Researcher: The target is BolA-like protein 3 from Rhabditidae, with this sequence: MIRSARQALFASFRLHSSCCGHELTAAEQKMKEMLEKGIEGCTKVEVHDISNGCGSMYDVVVEATSFKGKAKVAQHKIVTGILREQIKDMHGLTIKTKAAS

The starting binder is a nanobody: EVQLVESGGGLVQPGGSLRLSCAASGRLSSASSMAWYRQAPGKGRELVAGIYGVDMIHYADSVKGRFTISRDNAKNTLYLQMNSLRPEDTAVYYCAASDRMVIALRGTGPDLFDYWGQGTLVTVSS

Predicted complex (target, then binder):
């Protein structure tokens, strides 16, 4: 694409479109980065659109050393707190957390 | 494995009340998610209310202010208090559960939950 940086993603720009595609969506990538930045000691962060790329349902997995000693409820609240604004637009979400060694 | 058994359905007049129960056998943690869904004749299964983890509760717009979901973790039992019932609430009501943290906010599909009961019929008719 020869257009501006704002338009530079049009071939890949379908990353911003919540549609069934072959690439990680912009929403998946953004949430992954938010979790990696917001949770100390991440050893695994996965965000997958489970609505066939339509952006309405996600599966989230986080493993982190900072989860050691925390109850599952506290671990889940950390994840939902970081993703609070994204959750507003979802139909559903699953969360799996684990304390990493 | 978890088995879910719903009870408390029946015939009630418009404006009446019913309390549904869902007994879970097997091991569900207090961090699990449970929900009530319903399916009216000729329609898809829709979310009624959910309780996710310890303290996150969500209601479908059509039942807000009339229905109350609650859970007794010691008894592994989910409840739905249904007040001010309307003919449109007539449906088979299903209990759903997952060992994972599940948050279901919208939609009629059951894709997020692992375990389902057989359902209890609620009929609201004069």
């Amino acid at each position: 694409m020869i257009r501006s940086a704002r338009q530079a993603l049009f071939a890949s720009f379908r990353l911003h479109s919540s549609c069934c595609g072959h690439e990680l969506t912009a929403a998946e990538q953004k949430m992954k980065e938010m979790l990696e930045k917001g949770i100390e000691g991440c050893t695994k962060v996965e965000v997958h659109d489970i609505s066939n790329g339509c952006g309405s349902m996600y599966d989230v997995v986080v493993e982190a050393t900072s989860f050691k000693g925390k109850a599952k409820v506290a671990q889940h609240k950390i994840v939902t707190g970081i993703l609070r604004e994204q959750i507003k637009d979802m139909h559903g979400l699953t969360i799996k957390t684990k304390a990493a060694s | 494995e978890v088995q879910l058994v719903e009870s408390g359905g029946g015939l009630v007049q418009p404006g009446g009340s019913l309390r549904l129960s869902c007994a879970a056998s097997g091991r569900l943690s207090s961090a699990s998610s449970m929900a009530w869904y319903r399916q009216a004749p000729g329609k898809g299964r829709e979310l009624v209310a959910g309780i996710y983890g310890v303290d996150m509760i969500h209601y479908a717009d059509s039942v807000k202010g009339r229905f109350t979901i609650s859970r007794d973790n010691a008894k592994n039992t989910l409840y739905l208090q249904m007040n001010s019932l309307r003919p449109e609430d007539t449906a088979v009501y299903y209990c759903a559960a997952s060992d994972r943290m599940v948050i279901a906010l919208r939609g009629t599909g059951p894709d997020l939950f692992d375990y389902w009961g057989q359902g209890t019929l609620v009929t609201v008719s004069s």

Modeller: All structures and binding effects here are computed, and none is measured.

Researcher: The first mutation is R to Y at binder position 106, in CDR3, numbering each chain sequentially. The arginine lies against target H91 and hydrogen-bonds to the backbone of target K88, D89, M90 and H91. Will the target be bound less tightly?

Modeller: No, about equally tightly in the prediction, so the starting design remains the current lead. Tyrosine still rests against target H91 but loses those hydrogen bonds. Binder T108 gains one to the H91 backbone, which may compensate.

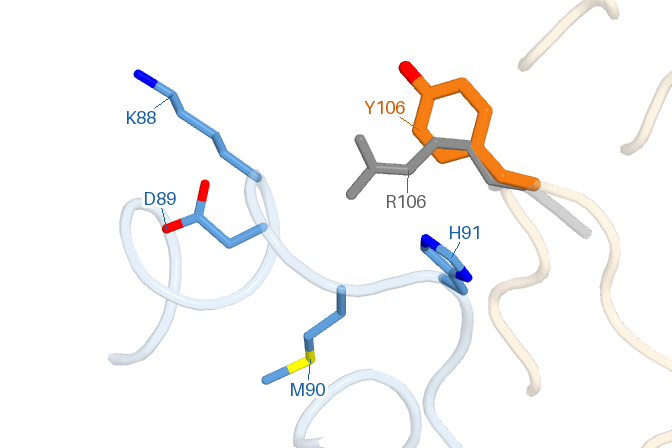
R to Y at position 106 beside target K88, D89, M90 and H91, with the old side chain gray, the new one orange and target residues blue. Dashes in these pictures mark polar contacts in a single prediction; the text counts only contacts that most of the models share.

Researcher: Binder Y52, in CDR2, has no consistent contact with the target. What does Y to F at position 52 do to the interaction?

Modeller: It is predicted to loosen it, so Y52 stays. The variant cannot be placed reliably on the target. The contacts don't explain this, though the lost hydroxyl might support the binder's own structure.

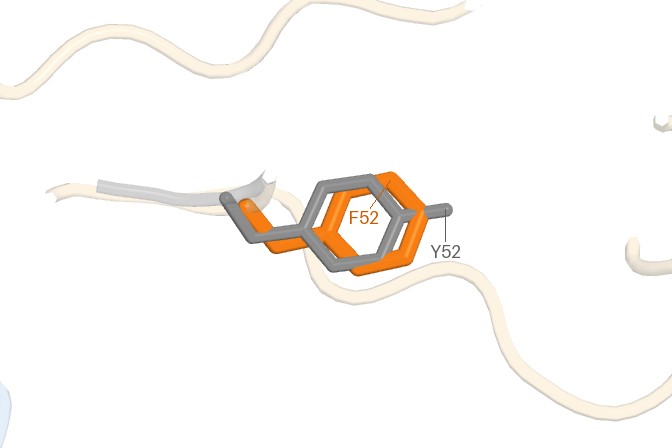
Y to F at position 52, overlaid on the earlier design's pose, with no target residue near enough to draw.

Researcher: In CDR3, binder L112 sits against target M57. Is L to F at position 112 an upgrade or a downgrade?

Modeller: A downgrade in predicted binding, and leucine is kept. How this design would dock is uncertain. A rigid aromatic ring may fit less well beside target M57 than the smaller leucine.

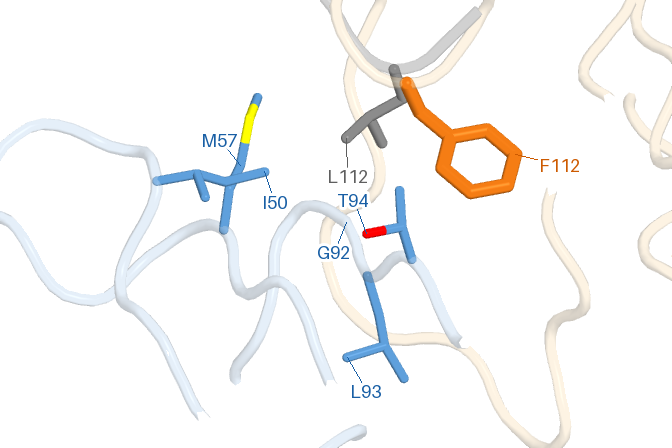
L to F at position 112, overlaid on the earlier pose, with target I50, M57, G92, L93 and T94.

Researcher: Binder G109 makes no lasting target contact. Does G to A at position 109 damage the interface?

Modeller: No, binding is expected to benefit, and this design becomes the current lead. Alanine makes no lasting contact either, so the effect may be indirect, perhaps through a less flexible CDR3 backbone.

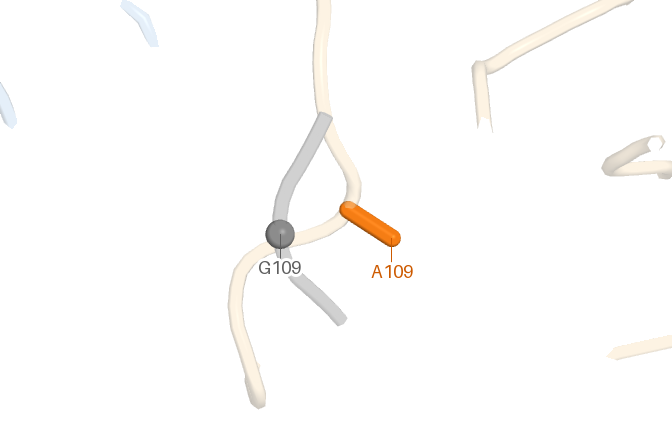
G to A at position 109, with no target residue close enough to show.

Researcher: Its neighbour T108 has no stable hold on the target in the current lead. Does T to S at position 108 help or hurt?

Modeller: Neither, by the prediction, so threonine stays. Serine doesn't engage the target either. Binder R106 picks up a hydrogen bond to the backbone of target D89, with no evident benefit.

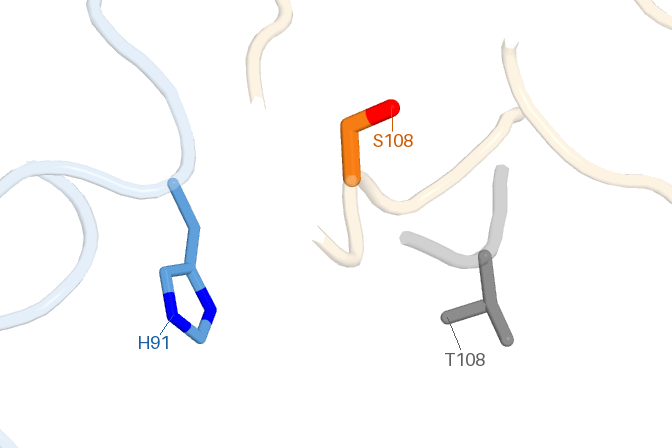
T to S at position 108 near target H91, with the old binder overlaid on the new pose.

Researcher: Binder D111 also lacks a regular partner on the target. Will binding be weaker after D to G at position 111?

Modeller: No, it is modelled as about equally tight, and the current lead stands. Glycine finds no partner, although binder V102 now meets target T94. The aspartate side chain seems dispensable.

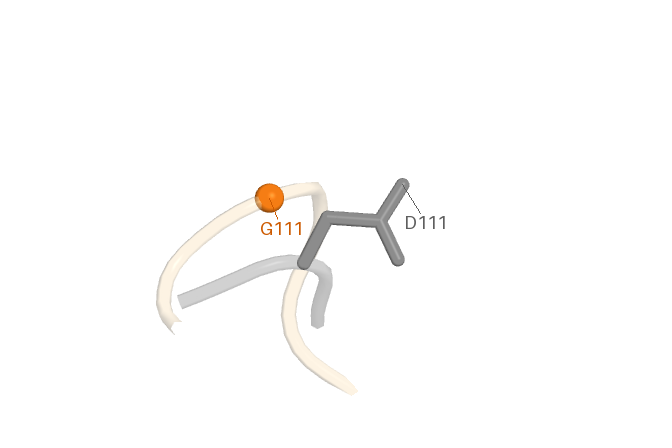
D to G at position 111, with no target residue within drawing range.

Researcher: Binder P110, in the same stretch, doesn't consistently touch the target. Tell me what P to D at position 110 does to the interaction.

Modeller: It tightens the predicted interaction greatly, and D110 joins A109 in the current lead. The aspartate has no consistent contact itself. Elsewhere, binder M56 settles against target T80, and binder R106 loses its hydrogen bond to the backbone of target K88. These shifts hardly explain so large a gain. Releasing proline's backbone constraint may let CDR3 take a more suitable shape.

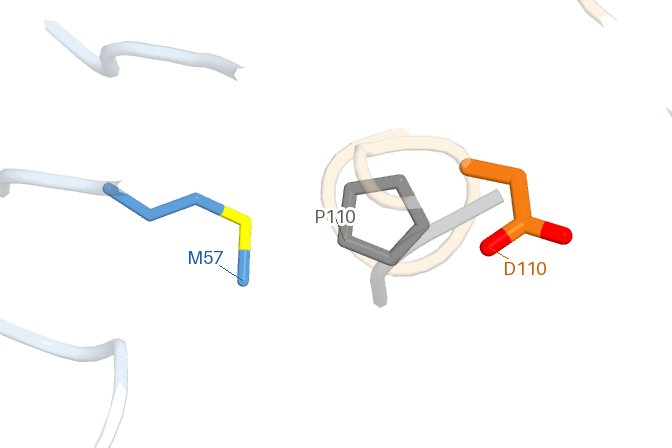
P to D at position 110, shown with target M57.

Researcher: Binder I103 nestles against target I87 and L93, and its backbone hydrogen-bonds to that of L93. Is I to N at position 103 an upgrade or a downgrade?

Modeller: A severe downgrade in computed binding, so isoleucine is retained. No dependable bound arrangement emerges. Asparagine is similar in size but polar, and probably a poor match for those two hydrophobic target side chains.

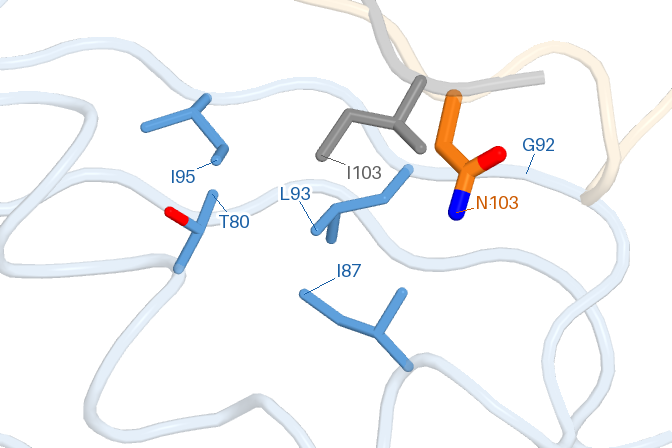
I to N at position 103, overlaid on the earlier pose, with target T80, I87, G92, L93 and I95.

Researcher: Binder D99, early in CDR3, has no persistent target contact. Can you tell me whether D to R at position 99 harms the interface?

Modeller: It doesn't. Predicted binding improves, and R99 is carried forward. Arginine has no persistent contact either, leaving the cause unclear. Reversing the charge might alter longer-range electrostatics or the loop's conformation.

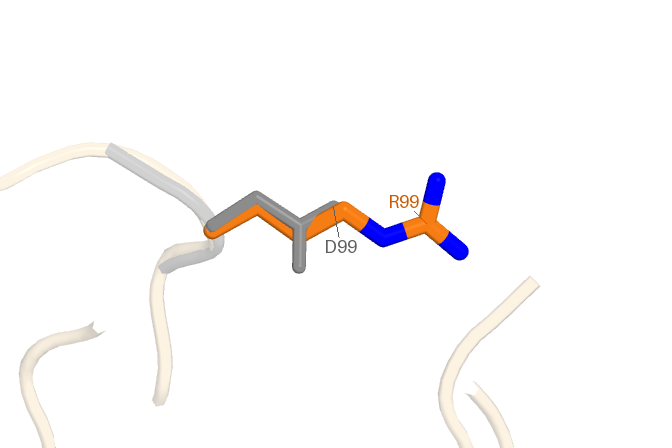
D to R at position 99, with no target residue near enough to appear.

Researcher: Binder V102 only grazes target L93 and T94. Does V to W at position 102 help or hurt?

Modeller: It hurts badly in the prediction, and valine stays. The binder's placement becomes unreliable. This position lies between binder M101 and I103, which both pair with a target strand, so a bulky indole may disrupt that pairing.

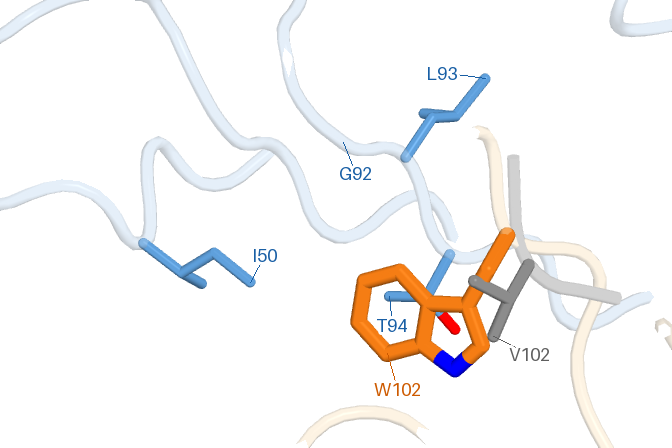
V to W at position 102, with target I50, G92, L93 and T94.

Researcher: In the current lead, binder R106 leans on target H91 and shares a backbone hydrogen bond with it. Will the target be held less tightly after R to G at position 106?

Modeller: No, the computed hold is about the same, and R106 remains. Glycine keeps the backbone bond, while binder L105 takes up contact with target H91. Binder T108 loses a hydrogen bond to H91, and binder L112 loses contact with target L93. With tyrosine also tolerated, the arginine side chain appears nonessential.

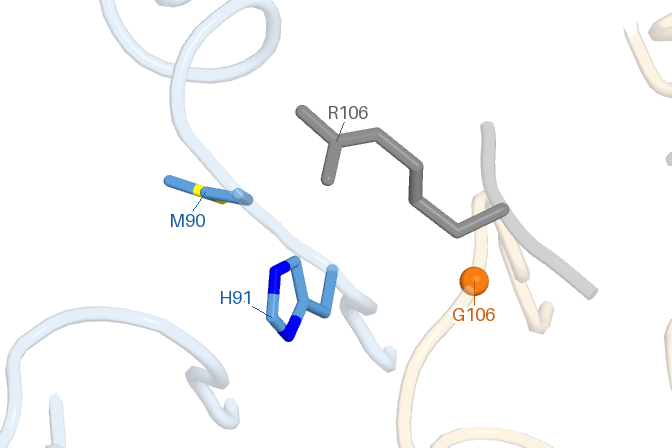
R to G at position 106, beside target M90 and H91.

Researcher: In CDR1, binder S30 just brushes target V73. What does S to T at position 30 do to the interaction?

Modeller: Nothing notable. The modelled interaction holds, and the current lead is unchanged. Threonine touches target V73 just as lightly, so its extra methyl group probably adds little.

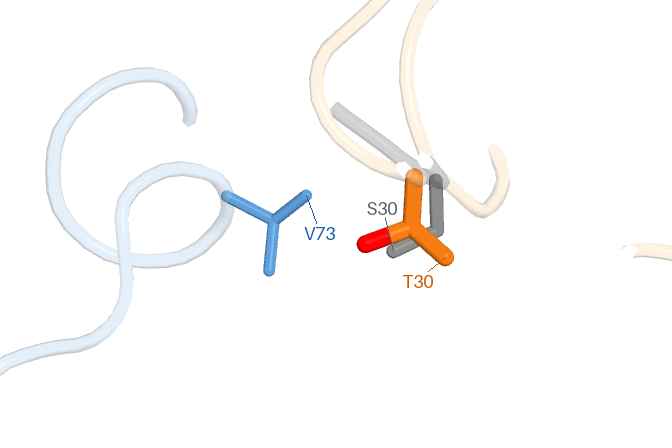
S to T at position 30, near target V73.

Researcher: The next design combines I to Y at position 103, A to E at position 104 and L to Y at position 105. Binder I103 contacts target L93 and bonds to its backbone, and binder A104 skims target H91 and G92. Binder L105 rests on target I87 and bonds to the backbone of target H91. Upgrade or downgrade?

Modeller: A large predicted downgrade, and none of the mutations is kept. There is no trustworthy bound structure to inspect. Two large rings and a new charge may disturb the close backbone pairing, but no single mutation can be blamed.

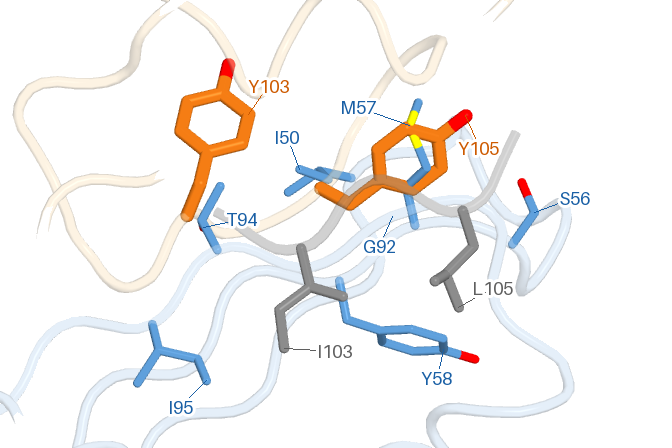
I to Y at position 103 and L to Y at position 105, overlaid on the earlier pose, with target I50, S56, M57, Y58, G92, T94 and I95.

Researcher: Back to binder S30 and its faint contact with target V73. Does S to I at position 30 damage the interface?

Modeller: No, binding is expected to hold at about the same level, so serine stays. Isoleucine does make fuller contact with target V73, but hydrophobic contact from this position apparently brings little net benefit.

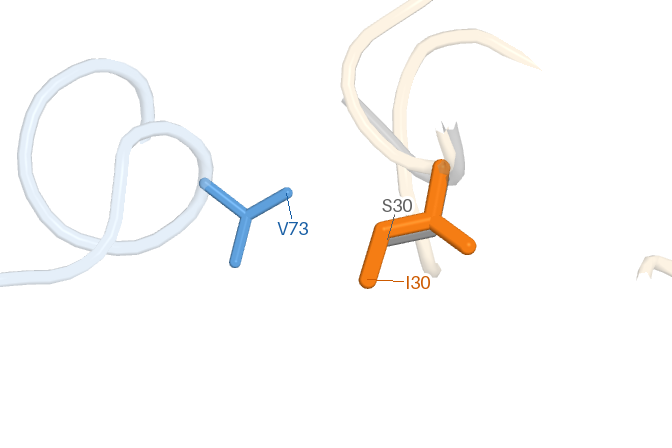
S to I at position 30, near target V73.

Researcher: Binder M101 lies against target H76 and I95, with a backbone-to-backbone hydrogen bond to I95. Does M to P at position 101 help or hurt?

Modeller: It hurts predicted binding greatly, so methionine is kept. Yet proline retains those contacts. Binder V102 and A109 gain contact with target T94 and H91 respectively, and binder R106 bonds to the backbone of target K88, while binder L112 leaves target T94. The contacts don't account for the drop. Proline may strain the paired backbone or fill the space less well than methionine.

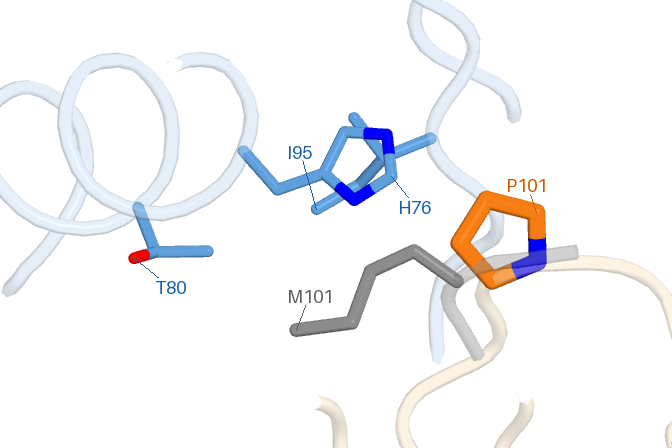
M to P at position 101, with target H76, T80 and I95.

Researcher: Another design has A to V at position 31 and S to P at position 33 in CDR1, plus G to L at position 53 in CDR2. Binder A31 lightly touches target K72, V73 and H76, and the other two have no settled contact. Will the target be bound less tightly?

Modeller: No, more tightly according to the prediction, and all three enter the current lead. Binder V31 sits against target V73, and binder L53 reaches target H76, K77 and T80, while binder P33 has no settled contact. Binder V102 gains contact with target T94, and binder M56 leaves target T80. Better coverage of the target helix by nonpolar side chains plausibly helps, though the mutations' contributions cannot be separated.

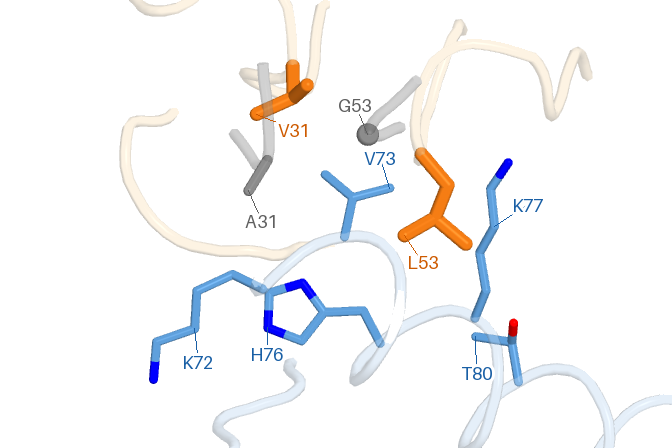
G to L at position 53 and A to V at position 31, with target K72, V73, H76, K77 and T80.

Researcher: Now take V to Y at position 102, A to N at position 104 and L to Y at position 105. Binder V102 contacts target T94, and binder A104 grazes target H91 and G92. Binder L105 meets target I87 and bonds to the backbone of target H91. Is this an upgrade or a downgrade?

Modeller: A steep downgrade in modelled binding, so the current lead stands. The variant has no well-defined position on the target. Larger side chains may again crowd this segment, although any of the three could be responsible.

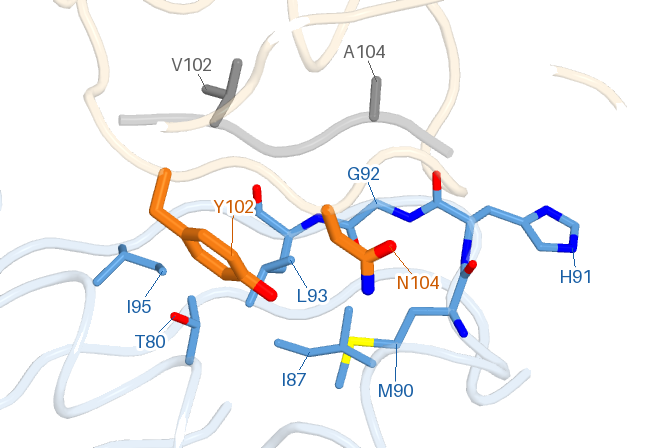
V to Y at position 102 and A to N at position 104, overlaid on the earlier pose, with target T80, I87, M90, H91, G92, L93 and I95.

Researcher: Which design comes out best overall?

Modeller: The one carrying V31, P33, L53, R99, A109 and D110. It is predicted to bind far better than the start, with a confidently modelled interface. Its sequence is: EVQLVESGGGLVQPGGSLRLSCAASGRLSSVSPMAWYRQAPGKGRELVAGIYLVDMIHYADSVKGRFTISRDNAKNTLYLQMNSLRPEDTAVYYCAASRRMVIALRGTADDLFDYWGQGTLVTVSS

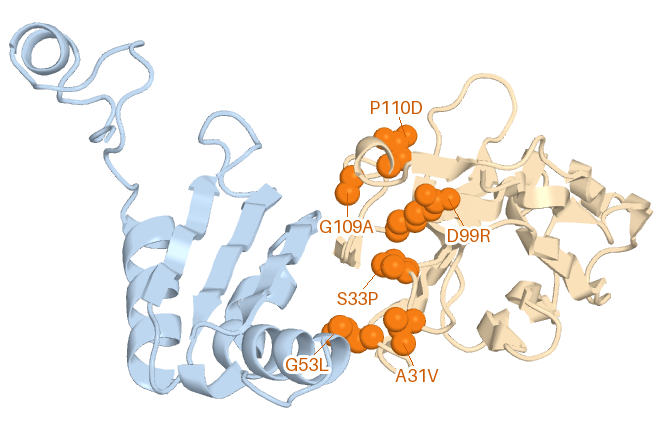
The whole final complex, with the target pale blue, the binder pale orange and side chains that differ from the start as orange spheres.

Researcher: What does this target want from a binder?

Modeller: The predictions favor a CDR3 that runs along the target's strand and adjoining loop, with binder M101, I103, L105 and R106 making backbone hydrogen bonds to target I95, L93 and H91. Nonaromatic, hydrophobic side chains suit this core: binder M101 against target H76 and I95, V102 against target T94, I103 against target L93, and L105 against target I87. Binder A109 and L112 cover target M57, and binder T108 hydrogen-bonds to target H91.

On the helix, the favored design sets binder V31 against target V73 and binder L53 against target H76, K77 and T80, while the acidic binder D55 forms a salt bridge with K77. The predictions also prefer binder Y52, R99 and D110, although none has a lasting target contact. Binder positions 30, 106, 108 and 111 tolerate the replacements tried.

The changes to avoid, on these predictions, are proline at binder position 101, tryptophan at 102, polar asparagine at 103, phenylalanine at 52 or 112, and several larger side chains at once across 102 to 105.